# Mutational analysis of a minibinder against the NrdR ATP-cone domain

Target, the ATP-cone domain of the transcriptional repressor NrdR from Streptococcus pneumoniae: LVVVKKDGTREQFSRDKIFNGIIRSAQKRPVSSDEINMVVNRIEQKLRGRNENEIQSEDIGSLVMEELAELDEITYVRFASVYRSFKDVSE

Starting minibinder, 78 residues: SNIVNTLRFRFVYKGTTYIVKVLQDEDGILTLRVLDKDENLYYEKVISEDVFYEALDGGKTVKEAMVNLAIRFYFEGQ

Computed backbone of the complex, before any changes:
């Protein structure tokens, strides 16, 4: 499974890269490593279920943000600020 | 610049309604704004990522964290 980045470069899919990205955003939050592993498992299953050899890095980021929005709102905002893509968080 | 992310919350401080915004541009630069209920600007300041993340660490919700930034920088003058 190959990840195509915005600049066109390609790299192999790495669940450790996703896990570590979430861990950094979840610092000091009540989010366990087990919960993060389950998030990463779901993301990998969704990506591999597409039956595609290549995926866009933006699609990975979007899936992470979907999962984090349900897991912990503050973790979501921290992660999304790095990707520079929020869902609208207005009241 | 292009604004790519916006956090926007209405809050009441000492009986008056305000809006706090935190805007992020495409270069990652974060700007805090405090506005009146009609979105007229009272205060604007570029804030660091450290300030933003510390606010998030201190809040129970994203709204609470952003309101605390408005209180710290505009109302309390820090």
């Amino acid at each position: 499974l190959v990840v195509v980045k915005k600049d066109g470069t390609r790299e192999q899919f790495s669940r450790d890269k996703i896990f570590n990205g979430i861990i950094r955003s979840a610092q000091k939050r009540p989010v366990s490593s087990d919960e993060i592993n389950m998030v990463v498992n779901r993301i990998e299953q969704k990506l591999r279920g597409r039956n595609e050899n290549e995926i866009q890095s933006e699609d990975i980021g979007s899936l992470v943000m979907e999962e984090l929005a349900e897991l912990d709102e503050i973790t979501y905002v921290r992660f999304a600020s790095v990707y520079r893509s929020f869902k609208d968080v207005s009241e | 610049s292009n604004i790519v992310n916006t956090l926007r919350f209405r809050f009441v401080y000492k009986g008056t309604t305000y809006i706090v915004k935190v805007l992020q541009d495409e270069d990652g630069i974060l700007t805090l704004r405090v506005l009146d209920k009609d979105e007229n600007l009272y205060y604007e300041k570029v804030i660091s990522e450290d300030v933003f993340y510390e606010a998030l660490d201190g809040g129970k919700t994203v709204k609470e964290a952003m309101v605390n930034l408005a209180i710290r920088f505009y109302f309390e003058g820090q």

The site centered on a target helix bearing hydrophobic Ile74 and Val77, basic Arg78 and polar Ser81, with Lys28 and Arg84 in nearby loops. In the starting binder, Phe52, Leu56 and Val62 covered target Val77, while binder Asp57 formed salt bridges with target Lys28 and Arg78. All structures and outcomes were computed, and none was confirmed by experiment.

Each mutant was made from the running best and compared with it.

## 1. Mutant N5R/Q24T/K63D

With N5R/Q24T/K63D, the predicted association with the target deteriorated sharply, and the starting design was kept. Binder Asn5 had hydrogen-bonded to the target backbone from Arg84 to Phe86, and binder Gln24 to that of Ser81. Binder Lys63 had paired with target Glu91, which an aspartate would tend to repel. The mutant could not be placed reliably, so the cause remained unresolved.

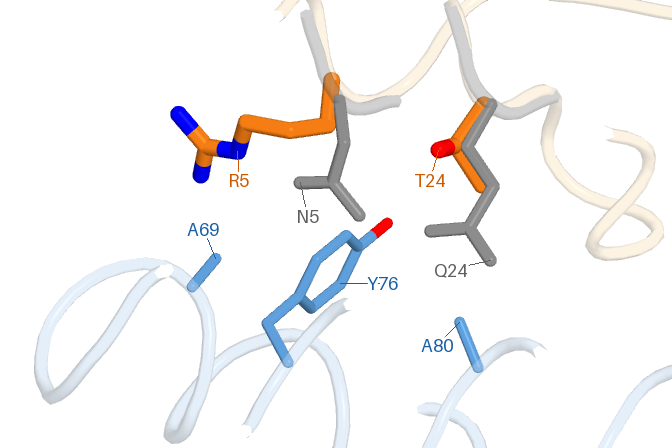
N5R and Q24T near target Ala69, Tyr76 and Ala80, with the old binder overlaid on the new pose (old side chains gray, new ones orange, target residues blue). Only one of the repeated predictions is pictured each time, with dashes for its possible hydrogen bonds; the text goes by what most predictions agree on, which may be fewer bonds.

## 2. Mutant V12E/E26D/Y53Q

V12E/E26D/Y53Q was predicted to favor binding and became the running best. In the binder's first helix, Tyr53 had rested against target Arg78 and hydrogen-bonded to Ser81. Gln53 kept the packing and hydrogen-bonded to Arg78 instead, a plausible but unisolated source of the gain. Binder positions 12 and 26 made little or no contact, and binder Arg8 lost a backbone hydrogen bond to target Glu91.

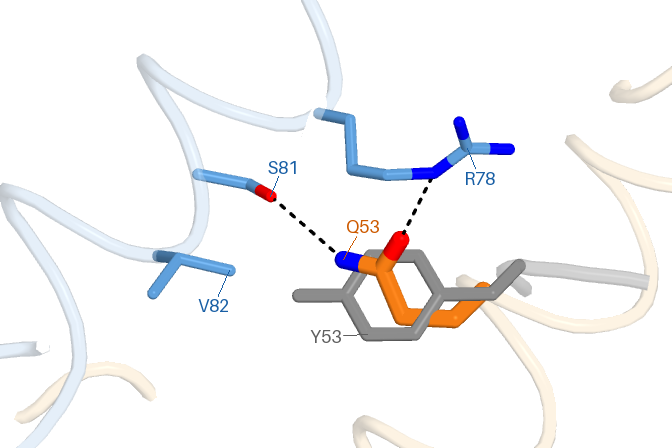
Y53Q beside target Arg78, Ser81 and Val82.

## 3. Mutant D26E/L30F/Q53D

For D26E/L30F/Q53D, the predicted outcome was a gain of affinity, and all three mutations were carried forward. Binder Asp53 replaced the neutral hydrogen bond to target Arg78 with a salt bridge. On the binder's third strand, the larger Phe30 reached target Ser81, where leucine had made no stable contact. Either charge pairing or added packing may have helped, while the restored binder Glu26 only grazed target Arg84.

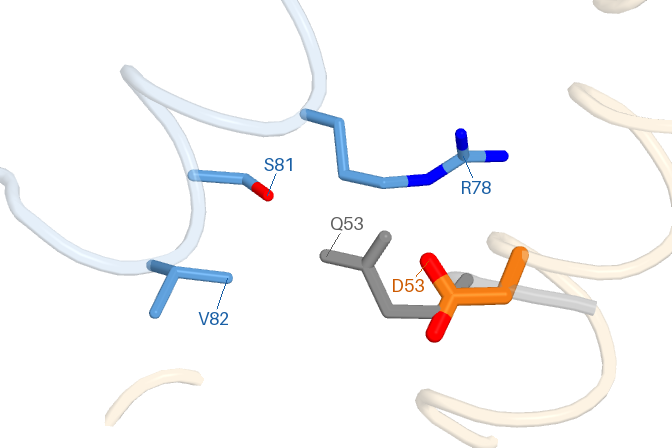
Q53D with target Arg78, Ser81 and Val82.

## 4. Mutant E12T/T16I/Q24K/G59A

With E12T/T16I/Q24K/G59A, the modelled association weakened greatly, and the mutant was discarded. No dependable pose emerged. Of the binder residues replaced, only Gln24 on the second strand had engaged the target closely, so losing its amide hydrogen bond to the target's Ser81 backbone was a possible cause.

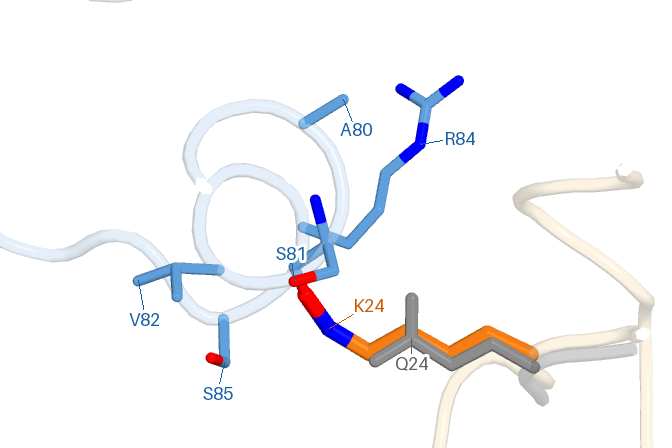
Q24K near target Ala80, Ser81 and Arg84.

## 5. Mutant Q24W/F52W/D57E

Q24W/F52W/D57E, within the binding region, was predicted to disfavor binding and was not kept. Binder Trp24 hydrogen-bonded to the backbone of target Ala80 rather than Ser81, and binder Trp52 stayed on target Val77. The longer binder Glu57 retained the salt bridge to target Lys28 but lost the one to Arg78. Binder Leu56 and Val62 also left target Ile74, suggesting that added bulk disturbed the fit, despite a new salt bridge from binder Glu49 to target Arg84.

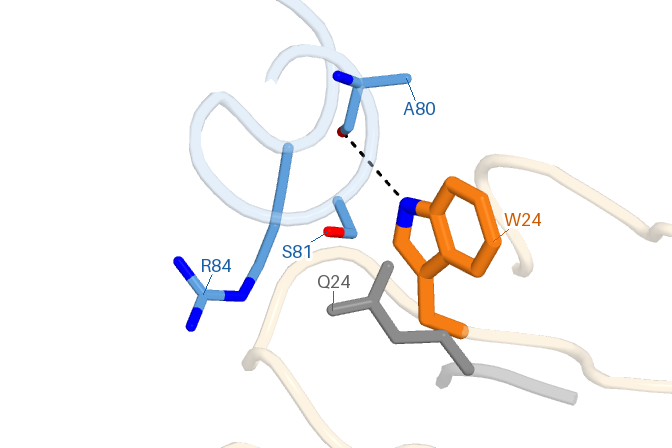
Q24W beside target Ala80, Ser81 and Arg84.

## 6. Mutant E12V/D53Y/G59A

For E12V/D53Y/G59A, the prediction was a loss of affinity, leaving the running best unchanged. Binder Tyr53 lay against target Arg78 and Ser81, packing that perhaps did not repay the lost salt bridge in this combination. Binder Val12 stayed off the interface, and binder Ala59 only brushed target Arg29 and Ile74.

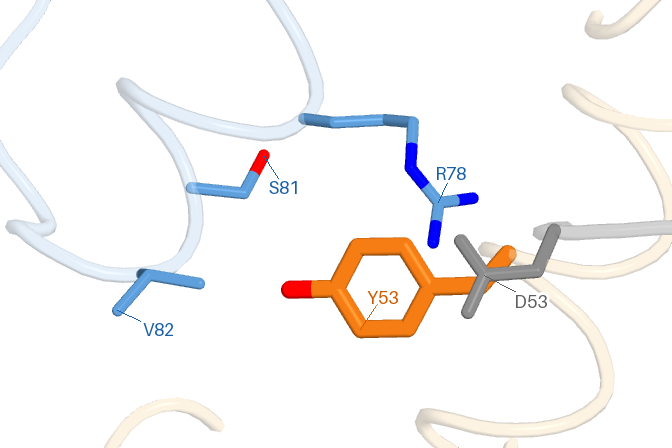
D53Y with target Arg78, Ser81 and Val82.

## 7. Mutant Y42L/Y43F/E49K/G59A

With Y42L/Y43F/E49K/G59A, the predicted association improved, and this mutant became the running best. Positions 42 and 43, on the binder's fourth strand, had no lasting target contact before or after. Binder Lys49 came just within reach of target Val82, and Ala59, in a binder loop, added a marginal contact with target Ile74, which binder Leu56 no longer touched. These contacts did not explain the gain.

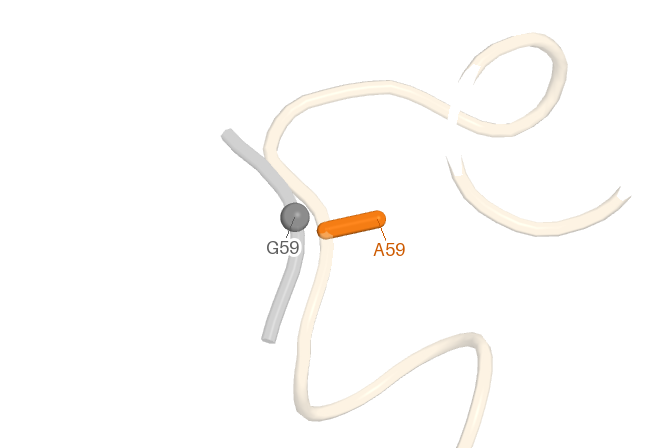
G59A, with no target residue close enough to be drawn.

## 8. Mutant T6H/L7M/F30Y/K63H

T6H/L7M/F30Y/K63H was predicted to disfavor binding strongly and was dropped. On the binder's first strand, branched Leu7 had sat against target Val77, which the more flexible methionine scarcely reached. Binder Tyr30 stayed on target Ser81, and neither histidine made steady contact. Binder Asp53 lost its salt bridge to target Arg78, and binder Val62 left target Ile74. These central losses may have outweighed new hydrogen bonds to target Phe86 and Lys87.

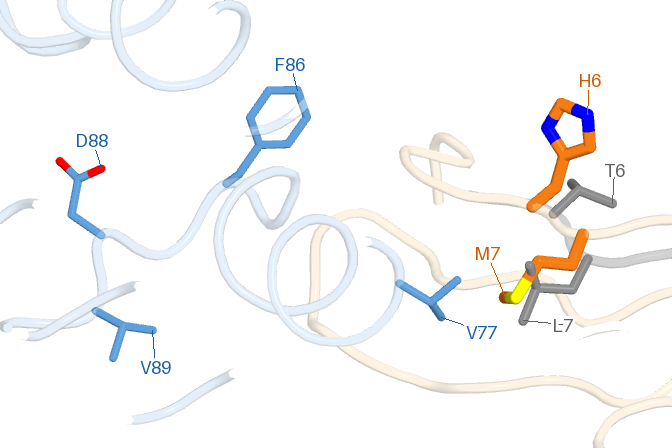
L7M and T6H near target Val77, Phe86, Asp88 and Val89.

## 9. Mutant E26D/K49E/A59G

For E26D/K49E/A59G, the computed result was lower affinity, so the running best stood. Reverting binder positions 49 and 59 removed their faint contacts with target Val82 and Ile74, while binder Asp26 skimmed target Arg84. The result was consistent with a benefit from Lys49 or Ala59, although such slight contacts offered little explanation.

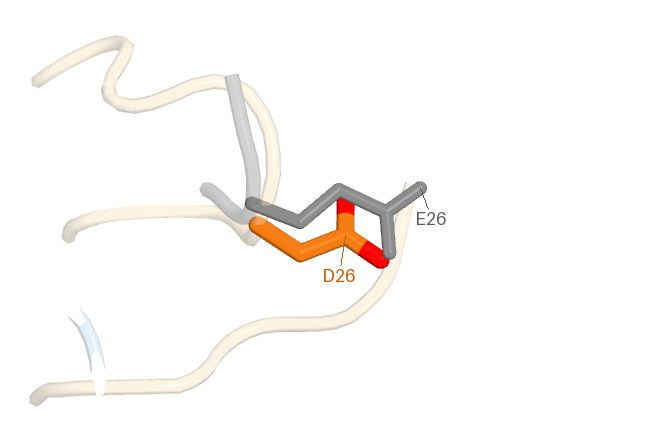
E26D, with no target residue near enough to appear.

## 10. Mutant N5F/D27K/V46K/K49Q

With N5F/D27K/V46K/K49Q, the predicted association probably deteriorated, and the mutations were not adopted. Binder Phe5 lay on target Val77 and Ala80, whereas asparagine had touched Arg84. Binder Gln49 gained a hydrogen bond to target Ser81. Neither new lysine made steady contact, though extra positive charge might suit this basic site poorly.

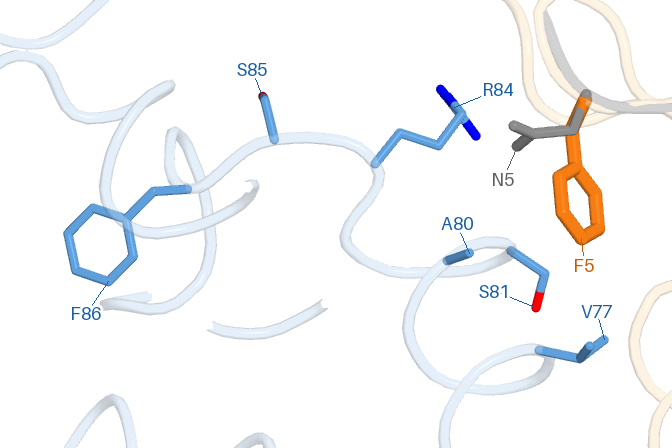
N5F among target Val77, Ala80, Ser81 and Arg84.

## 11. Mutant V4A/N5M/R10H/D53W

V4A/N5M/R10H/D53W had a roughly neutral influence on predicted binding and was not carried forward. Binder Trp53 gave up the salt bridge but spread across target Arg24, Ser25, Arg78 and Val82 and hydrogen-bonded to Ser81. Binder Met5 touched target Ser81 instead of Arg84, and the binder's first strand gained backbone hydrogen bonds to target Phe86, Lys87 and Glu91. These additions may have offset the missing charge pair.

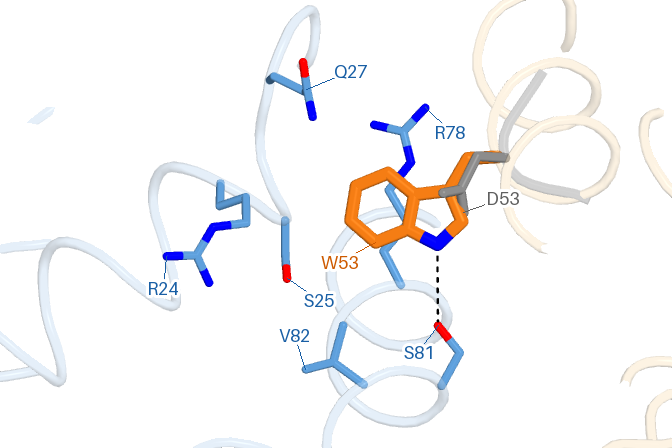
D53W with target Arg24, Ser25, Arg78, Ser81 and Val82.

## 12. Mutant N5Q/V46K/D53F

For N5Q/V46K/D53F, predicted affinity was essentially unchanged, and the running best was retained. Binder Phe53 traded the salt bridge for packing against target Arg78 and Ser81, and binder Asp57 lost its pairing with target Lys28. Binder Lys46 stayed off the interface. Compensation may have come from the binder's first strand, where Gln5 hydrogen-bonded to target Ser81 and the backbone bonded to target Phe86, Asp88 and Glu91.

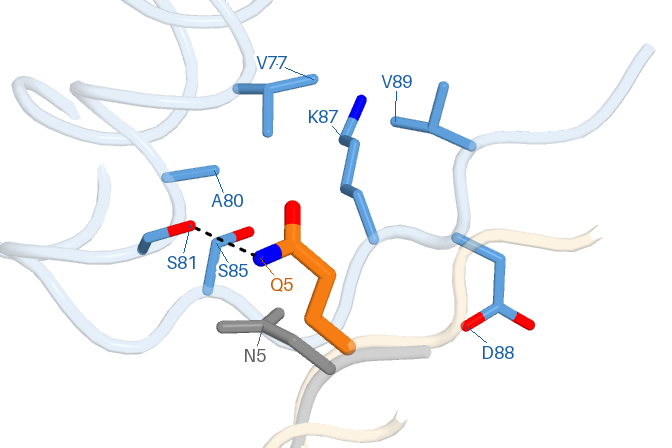
N5Q near target Val77, Ala80 and Ser81.

## 13. Mutant F9K/F52Y/T61I

With F9K/F52Y/T61I, the modelled association deteriorated severely, and the mutant was set aside. Binder Phe52 had covered target Val77, where a tyrosine hydroxyl could be costly to bury. Binder Phe9 and Thr61 had made little or no target contact, but replacing them might have affected the fold. The pose was too uncertain to separate these explanations.

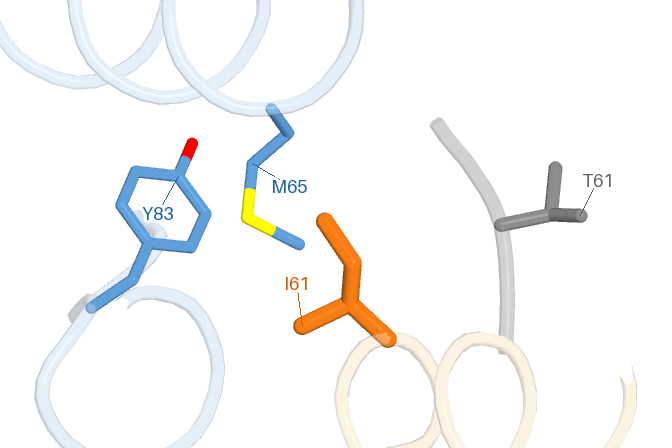
T61I near target Met65 and Tyr83, with the old binder overlaid on the new pose.

## 14. Mutant V4Y/D53Q/V62F

V4Y/D53Q/V62F, all at the interface, was predicted to disfavor binding heavily and was rejected. In the binder's second helix, Phe62 kept target Glu73 and Val77 but exchanged Ile74 for Val89, possibly because the ring was too large for valine's place. Binder Tyr4 met target Phe86 instead of Arg84, and binder Gln53 reduced the salt bridge with target Arg78 to a hydrogen bond. Binder Leu7 and Asp57 also parted from target Val77 and Lys28, respectively.

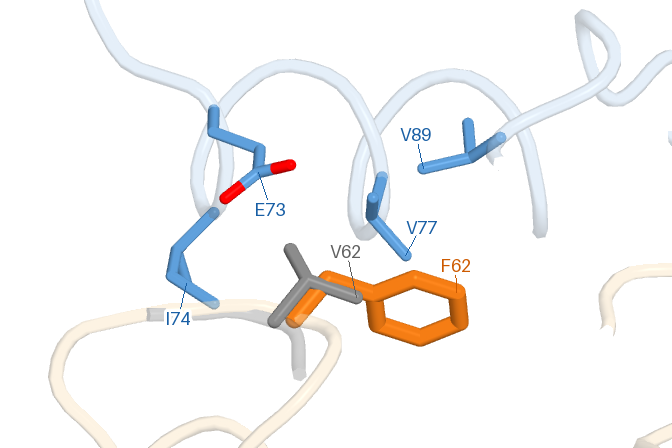
V62F beside target Glu73, Ile74, Val77 and Val89.

## The final design and what the predictions favored

Mutant 7 was the best overall: SNIVNTLRFRFEYKGTTYIVKVLQDEDGIFTLRVLDKDENLLFEKVISKDVFDEALDGAKTVKEAMVNLAIRFYFEGQ

It carried V12E/L30F/Y42L/Y43F/E49K/Y53D/G59A and was predicted to bind far better than the starting design, with moderate confidence in the modelled interface.

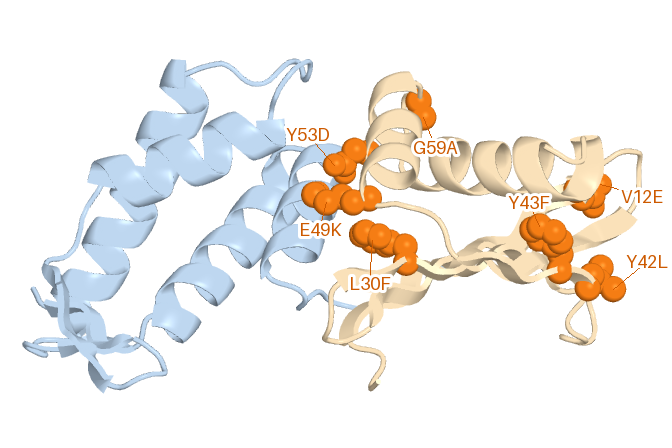
The final complex, with the target pale blue, the binder pale orange and side chains that differ from the start as orange spheres.

The predictions favored a hydrophobic patch of binder Leu7, Phe52, Leu56 and Val62 around target Val77, with the compact Val62 also reaching target Ile74. Beside it, they favored acidic binder residues, Asp53 facing target Arg78 and Asp57 bridging target Lys28 and Arg78. Tryptophan or phenylalanine at binder position 53 was tolerated in mutants that gained other contacts. At target Ser81, the favored design offered the amide of Gln24 and the ring of Phe30, while binder Val4 and Asn5 rested against target Arg84.

The predictions argued against replacing binder Gln24, enlarging binder Phe52 or Val62, or loosening the contact of binder Leu7. Because every mutation came with others, these preferences remained inferences. New contacts at the edge of the site did not rescue mutants that lost both central hydrophobic packing and a salt bridge to target Arg78.